# Fitting a minibinder to N-formylglutamate deformylase

Let's begin with a tryptophan. It sits on a helix of our target, N-formylglutamate deformylase, offering a broad aromatic face among hydrophobic side chains and several arginines.

Here is the target: MTRSPLSPPLLLPAAGGLPVLLSIPHSGREYPRWLLAESRRGLAALEPLEDPLVDRLAWRAIGLGVPTVIARAPRAAIDCNRSPEEIDPSTISMAPEADPGPRARGGLGLIPGRTPRDGELWRRKLSMAELEQRKAEAWTPYHQAVETGLEQLQRRFGEVLLLDCHSMPARGAKHPPIVFGDRHARTSARWLSDLARRTVEEQGLRVAFNDPYAGGWIVEHHGHPQAGVHALQIEIDRGHYLDATMRKPGPGFARLANLLEILARALGEALLGRAANLPAAAE

And here is our starting 90-residue minibinder: GRLRRILEAAREIKRESRNREEFVIRMVQYLIEKAGEDGEEEEEDVEEFAELAEELGEEMEEYRDSDTPFARFLYYLSREYIREALEELE

Backbone model:
């Protein structure tokens, strides 16, 4: 039985001179009918897995000409911020016996299986064949695009940044609205992480690192700062850019769109400045 | 209201734009930025906006496969903005 494929990622190649690539893995909202038919509670239980409108929020940064990879498939269908090994046996029939890891055991593996609010998401366990089909349609092309984009930027510039863009449930005024994850200094050099913090703080926003979000598989897999490929996850508090429905832009939308532009430019320009100030070894 | 301001911006952007492509791109950019707006809407403005939204949707089809990545991104977003704007007029 053939079903419509999941939407492939949107791939925006480089059109400017900044060594920054944007990854936006959780804003996808193209739900095919067959996916909704597999859901126990329908769209209302699947949408909360989204990072609503982070793709729209990035529009100014994308306007700088930085290459960008955007998931169009919903996170509920397959999570591009998980490794292929994070397969939850409670959700997938005949899953490998290997330990799926804590995110998958908690219900938020490669194919999310449950959430605290809505419980089990699917009418039945899914087959490994369906998992592999979803992976081939949405997950693999996403990561190939990220890898290719980073390689192309690195050939041009030497040192590059992957900025992995996310949003988090509103936490209230007492918590920093911006959380960066560099896997506790494993995926980005400290000087670049420090600059990211200062850049955001200069815009009047508080910042935390690695708490409560240290970064997911995208930054862990693609970030190799010792090889000149830095990766930072940014989590933006939804209450700062969405309205009360958490589905539409709110009064702060323009400010946070401007923040993403400022951040991409500042980090990109700093990376360019390092290259210009280093002695040419191979000329 | 909000629609009146959008329609006034559309007329200004049209005067400032060198060609139709620039007008369409700038209008989509303007609509991206109009979050959190207030206002009461008049029927005349609703009808005029609906015509504008349909025209932008049709014009944006030319950018689906544009060599300009930003235009392709705006095409990607326009599928949603136009629907969203029309739903708010119901």
């Amino acid at each position: 039985m053939t079903r419509s494929p999941l939407s492939p990622p949107l791939l925006l190649p480089a059109a400017g001179g900044l060594p920054v690539l944007l990854s936006i893995p959780h804003s996808g909202r193209e739900y095919p009918r067959w996916l909704l038919a597999e859901s126990r509670r329908g769209l209302a239980a699947l949408e909360p897995l989204e990072d609503p409108l982070v793709d729209r929020l990035a529009w100014r940064a994308i306007g700088l000409g930085v290459p960008t990879v955007i998931a169009r498939a919903p996170r509920a269908a397959i999570d591009c911020n998980r490794s292929p090994e994070e397969i939850d046996p409670s959700t997938i029939s005949m899953a490998p016996e290997a330990d799926p890891g804590p995110r998958a055991r908690g219900g938020l593996g490669l194919i999310p299986g449950r959430t605290p609010r809505d419980g089990e998401l699917w009418r039945r366990k899914l087959s490994m064949a369906e998992l592999e089909q979803r992976k081939a349609e949405a997950w693999t092309p996403y990561h190939q695009a990220v890898e290719t984009g980073l390689e192309q930027l690195q050939r041009r510039f030497g040192e590059v940044l992957l900025l992995d863009c996310h949003s988090m449930p509103a936490r209230g005024a007492k918590h920093p609205p911006i959380v960066f994850g560099d896997r506790h200094a494993r995926t980005s050099a400290r000087w670049l992480s420090d600059l990211a913090r200062r850049t955001v703080e200069e815009q009047g926003l508080r910042v935390a690192f690695n708490d409560p979000y240290a970064g997911g598989w995208i930054v862990e897999h693609h970030g190799h700062p010792q090889a000149g490929v830095h990766a930072l996850q940014i989590e933006i508090d939804r209450g700062h850019y969405l309205d009360a429905t958490m589905r539409k832009p709110g009064p702060g939308f323009a400010r946070l769109a401007n923040l993403l532009e400022i951040l991409a430019r500042a980090l990109g320009e700093a990376l360019l400045g390092r290259a210009a100030n280093l002695p040419a070894a191979a000329e | 209201g909000r629609l009146r301001r959008i329609l006034e911006a559309a007329r200004e952007i049209k005067r400032e734009s060198r060609n139709r492509e620039e007008f369409v791109i700038r209008m989509v950019q303007y609509l991206i930025e109009k979050a959190g707006e207030d206002g009461e809407e008049e029927e005349e403005d609703v009808e005029e906006f609906a015509e504008l939204a349909e025209e932008l949707g049709e014009e944006m089809e030319e950018y689906r496969d544009s060599d300009t990545p930003f235009a392709r991104f705006l095409y990607y977003l326009s599928r949603e903005y136009i629907r969203e704007a029309l739903e708010e007029l119901e």

Every structure and binding outcome I describe comes from computation rather than experiment.

Binder helix 2 lays Q29, I32 and E33 against that tryptophan, W59, while helix 4 supplies the contacts from P69 to E88. Each mutant is built from, and compared with, the best design so far.

## A35→V + P69→M + E88→D

A35 touches target P249, P69 rests on target L12, P13 and A15, and E88 pairs with target K248. With these mutations, the modelled complex seems far more loosely bound. No reliable pose emerges, so we can't single out a cause, and we keep the start.

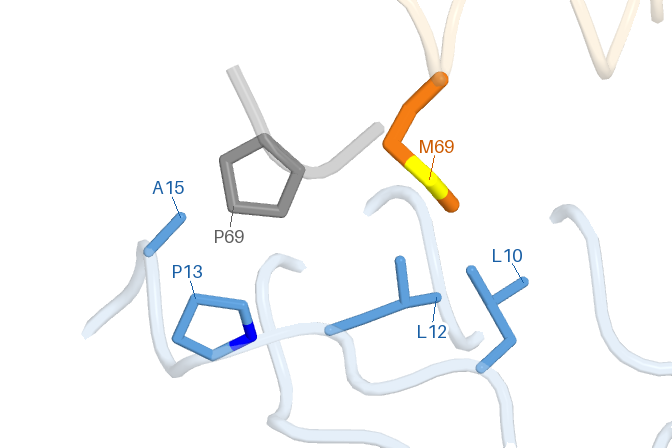
P69→M overlaid on the earlier pose near target L12, P13 and A15, with the old side chain gray, the new one orange and target residues blue. Only one of the repeated predictions is pictured each time, with dashes for its possible hydrogen bonds; the description keeps to bonds found in a majority of the models.

## P69→V + L77→K + R79→L

Besides that same proline, we change L77, which lies against target R56, and R79, which has no steady partner. This sequence is predicted to bind much more loosely and is dropped. Its placement is uncertain, though lysine beside an arginine could be repulsive.

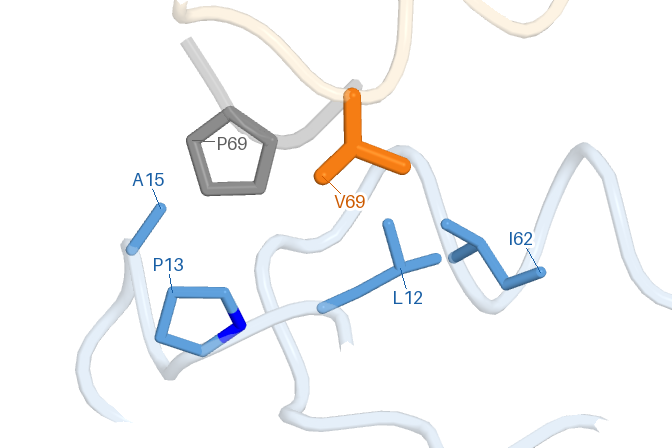
P69→V overlaid on the earlier pose, with target L12, P13, A15 and I62.

## I25→Y + T68→S

Neither I25, in helix 2, nor T68, in a loop, steadily touches the target. Introduce these mutations and what you get is a large improvement in predicted binding, so both carry forward.

The new side chains make no steady contact either. Elsewhere, I32 gains a backbone hydrogen bond to target R56, E33 hydrogen-bonds to target W59 and meets F253, and A35 leaves target P249. The benefit is presumably indirect.

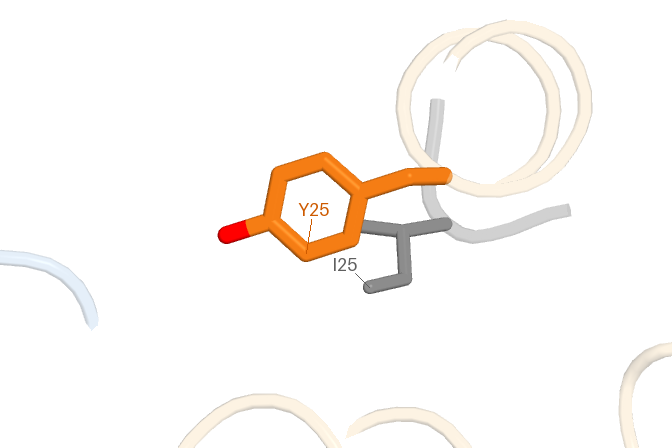
I25→Y, with no target residue near enough to draw.

## Y76→F + E84→W

Y76 touches target L10 and hydrogen-bonds to target D55, while E84 grazes target K248. With this pair, the modelled complex seems much more loosely bound, and we discard it. There is no trustworthy pose, but the missing hydroxyl, the bulky tryptophan or both could contribute.

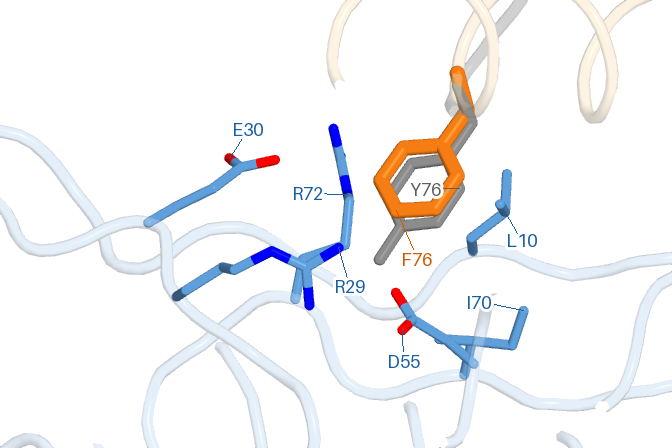
Y76→F among target L10, D55, I70 and R72.

## Q29→Y + F70→H + F73→H

All three old residues touch target W59. F70 also covers target I62 and G63, and F73 reaches target L12, D55, I62 and I70. The mutant is predicted to bind far more loosely, so we leave it. It has no dependable pose; polar histidines plausibly suit this largely hydrophobic patch poorly.

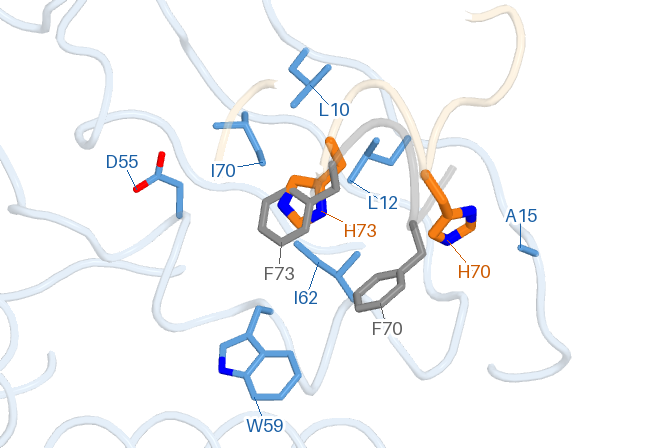
F70→H and F73→H beside target L12, W59, I62 and I70.

## Q29→E + F70→Y + Y76→W

Q29 and F70 lie against target W59, and Y76 against target L10 and D55. Make these changes and you get a steep decline in predicted binding, so none stays. Added charge or larger rings may be responsible, but without a clear pose that is a guess.

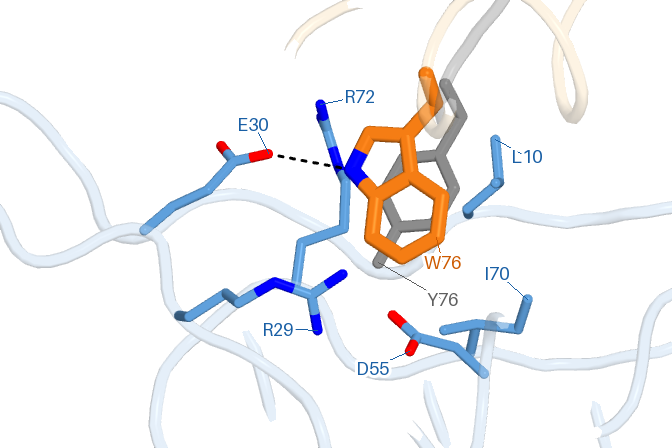
Y76→W near target L10, D55 and R72.

## I32→S + L77→F + Y81→F

I32 touches target W59, and all three residues contact target R56. With these mutations, the computed complex seems far more loosely bound, and we set it aside. No convincing arrangement appears. Serine may give the tryptophan too little hydrophobic cover, though either phenylalanine could also matter.

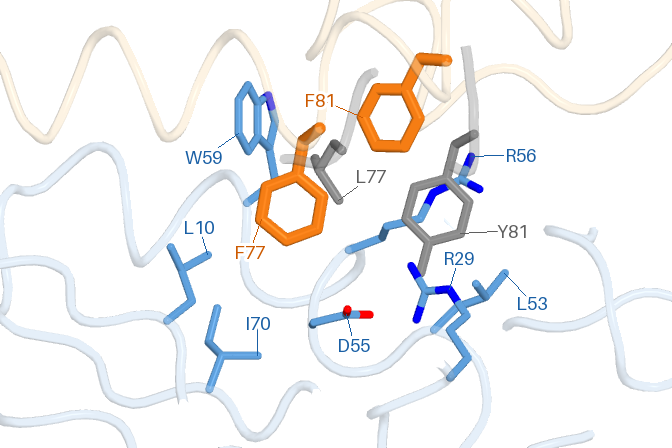
L77→F and Y81→F around target D55, R56 and W59.

## A35→G + P69→L + Y76→F

A35 now touches target G250, P69 the target's L12, P13 and A15, and Y76 its L10 and D55. This sequence is predicted to bind much more loosely and isn't kept.

The binder shifts. G35 has no steady partner, L69 meets target L12, I62 and G65, and F76 meets target L10 and R72. Hydrogen bonds to target D55, R56 and W59 disappear, perhaps without enough compensation.

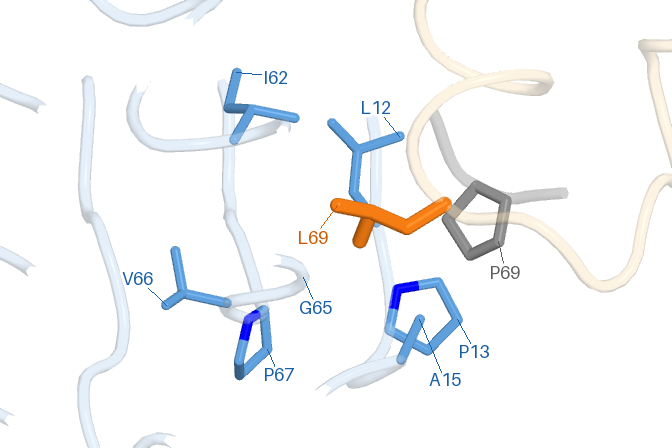
P69→L beside target L12, I62 and G65.

## I32→V + G36→D + P69→N

I32 contacts target R56 and W59, G36 brushes target P249, and P69 still sits by target L12, P13 and A15. Introduce this trio and you get an improvement in predicted binding, making it the best design so far.

The binder shifts here too. V32 nestles against target R56, W59 and F253, D36 forms a salt bridge with target R56, and N69 hydrogen-bonds to the backbone of target I62. Binder Y25 and V28 reach target W59 as E33 leaves it and loses its bridge to target R60. The new polar partnerships may offset those losses.

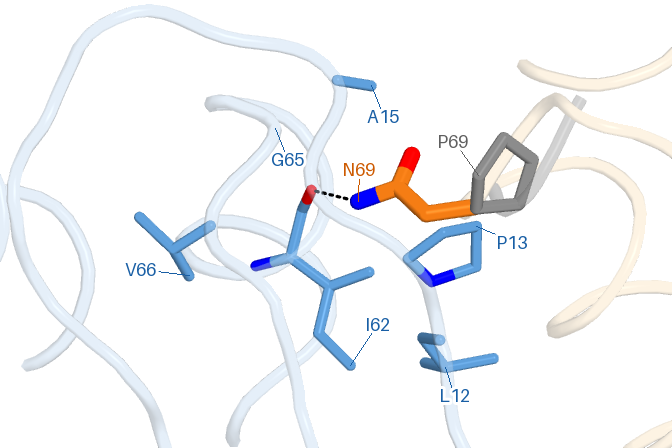
P69→N with target L12, P13, I62 and V66.

## D36→T + S68→E + F73→I

D36 holds that new salt bridge, S68 skims target P13, and F73 sits among target L12, W59, I62 and I70. With these mutations, the modelled complex seems far more loosely bound, so we drop them. The pose is unresolved; losing both a charge pair and a well-packed ring is a plausible cause.

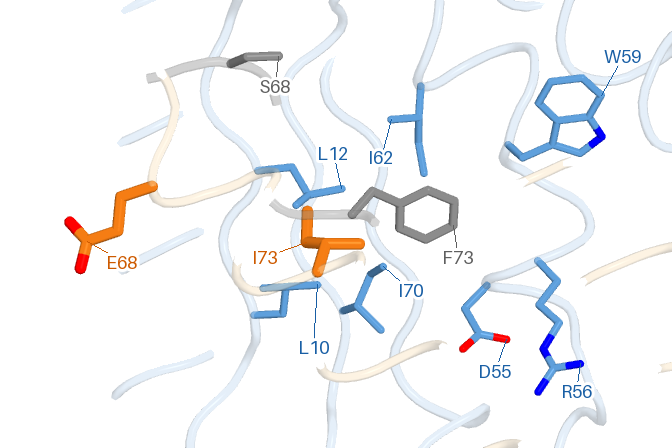
F73→I and S68→E overlaid on the earlier pose, with target L12, W59, I62 and I70.

## Y76→F + R83→K + E84→G

Y76 hydrogen-bonds to target D55, R83 pairs with target E30, and E84 just reaches target R29. This sequence is predicted to bind about as tightly, and we don't adopt it. F76 touches target L10 and R72, K83 preserves the salt bridge, and G84 has no steady contact. The tyrosine hydroxyl therefore looks dispensable here.

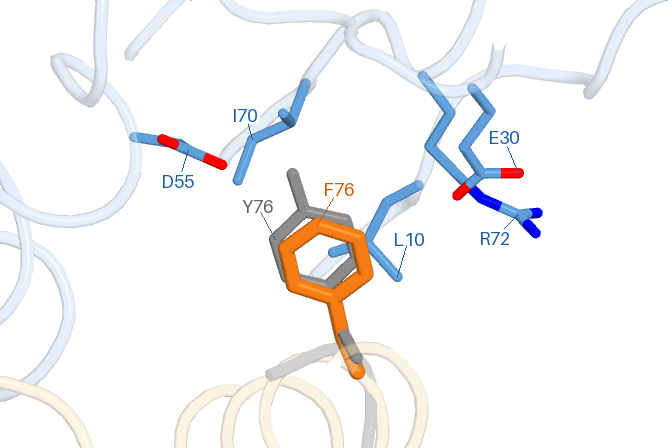
Y76→F with target L10, D55 and R72.

## Q29→D + F70→L + R79→E

Q29 touches target W59, F70 covers target W59, I62 and G63, and R79 has no steady partner. Introduce these mutations and you get better predicted binding, so all three carry forward.

D29 and L70 stay on the tryptophan, and E79 remains free. Binder Y25 gains a hydrogen bond to target R60, and V32 a backbone one to target R56, while N69 loses its bond to target I62. Helix 2 may sit better, but no single mutation earns the credit.

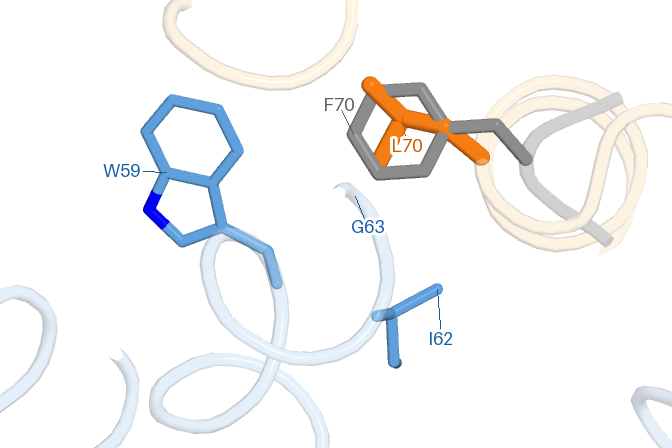
F70→L against target W59, I62 and G63.

## D36→T + F73→G + R83→K

D36 and R83 pair with target R56 and E30 respectively, and F73 fills the hydrophobic patch. With these mutations, the modelled complex seems much more loosely bound, and we discard it. T36 touches target P249 and G250 without a salt bridge, K83 disengages, and G73 scarcely reaches target L10 and L12. The vacated patch and lost bridges probably outweigh new charge pairs elsewhere.

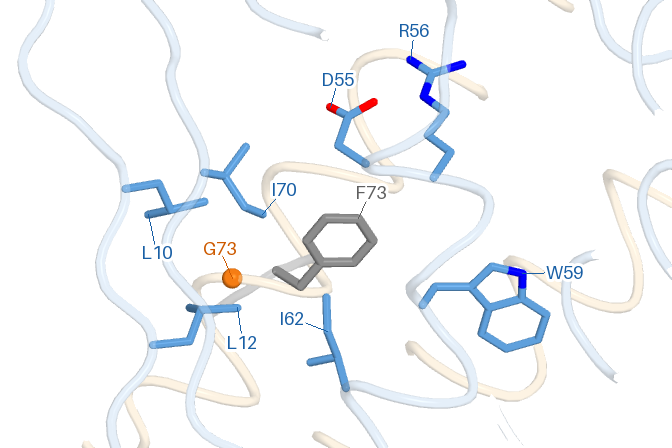
F73→G amid target L12, W59, I62 and I70.

## R72→L + Y76→Q

The binder's R72 lies on target L12 and P13, while Y76 contacts the target's L10, D55 and R72. This sequence is predicted to bind with roughly unchanged tightness and isn't adopted. L72 keeps the same partners, and Q76 retains target L10 while hydrogen-bonding to target E30 and R72. One set of polar contacts apparently substitutes for another.

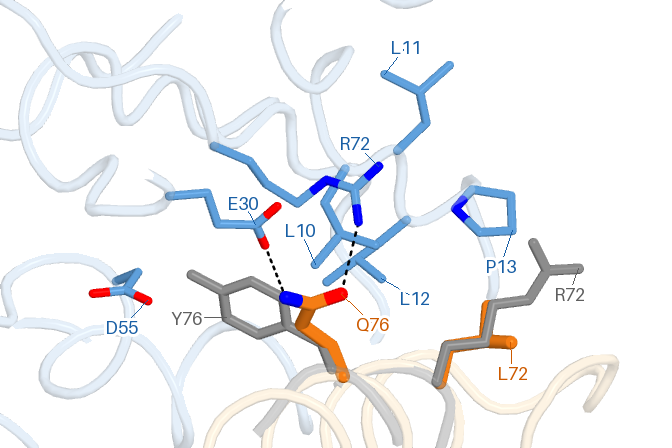
R72→L and Y76→Q with target L10, L12, P13, E30 and R72.

## What this target wants

Our overall best carries I25→Y + Q29→D + I32→V + G36→D + T68→S + P69→N + F70→L + R79→E, and is predicted to bind far more tightly than the start.

Here is its sequence: GRLRRILEAAREIKRESRNREEFVYRMVDYLVEKADEDGEEEEEDVEEFAELAEELGEEMEEYRDSDSNLARFLYYLSEEYIREALEELE

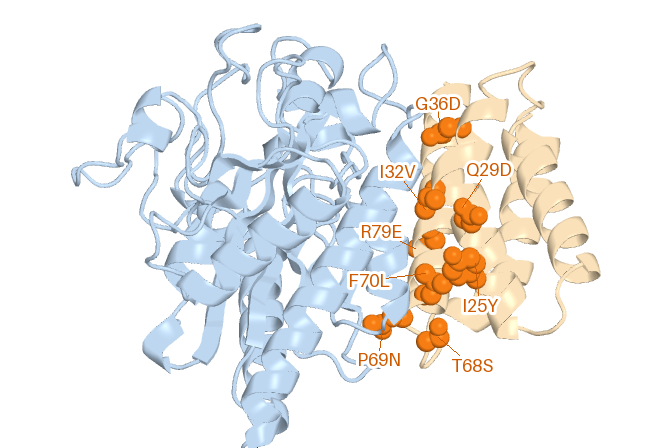
The final complex, with the target pale blue, the binder pale orange and side chains changed from the start as orange spheres.

Because the mutations come in groups, our lessons are inferences. The predictions favor surrounding target W59 with binder Y25, V28, D29, V32, L70 and F73, mostly hydrophobic side chains. Around them, they favor an acid at 36 for target R56, asparagine at 69 for the target backbone, and E80 and R83 opposite target R29 and E30. Binder position 72 appears to tolerate leucine, and 76 can accept glutamine or, in some combinations, phenylalanine.

They disfavor the combinations that replace F73, remove the acid at 36, or put serine at 32, lysine at 77, or methionine, valine or leucine at 69. So the predicted recipe is to cover the tryptophan, keep a phenylalanine in the patch beside it, and complement the charges around the edge.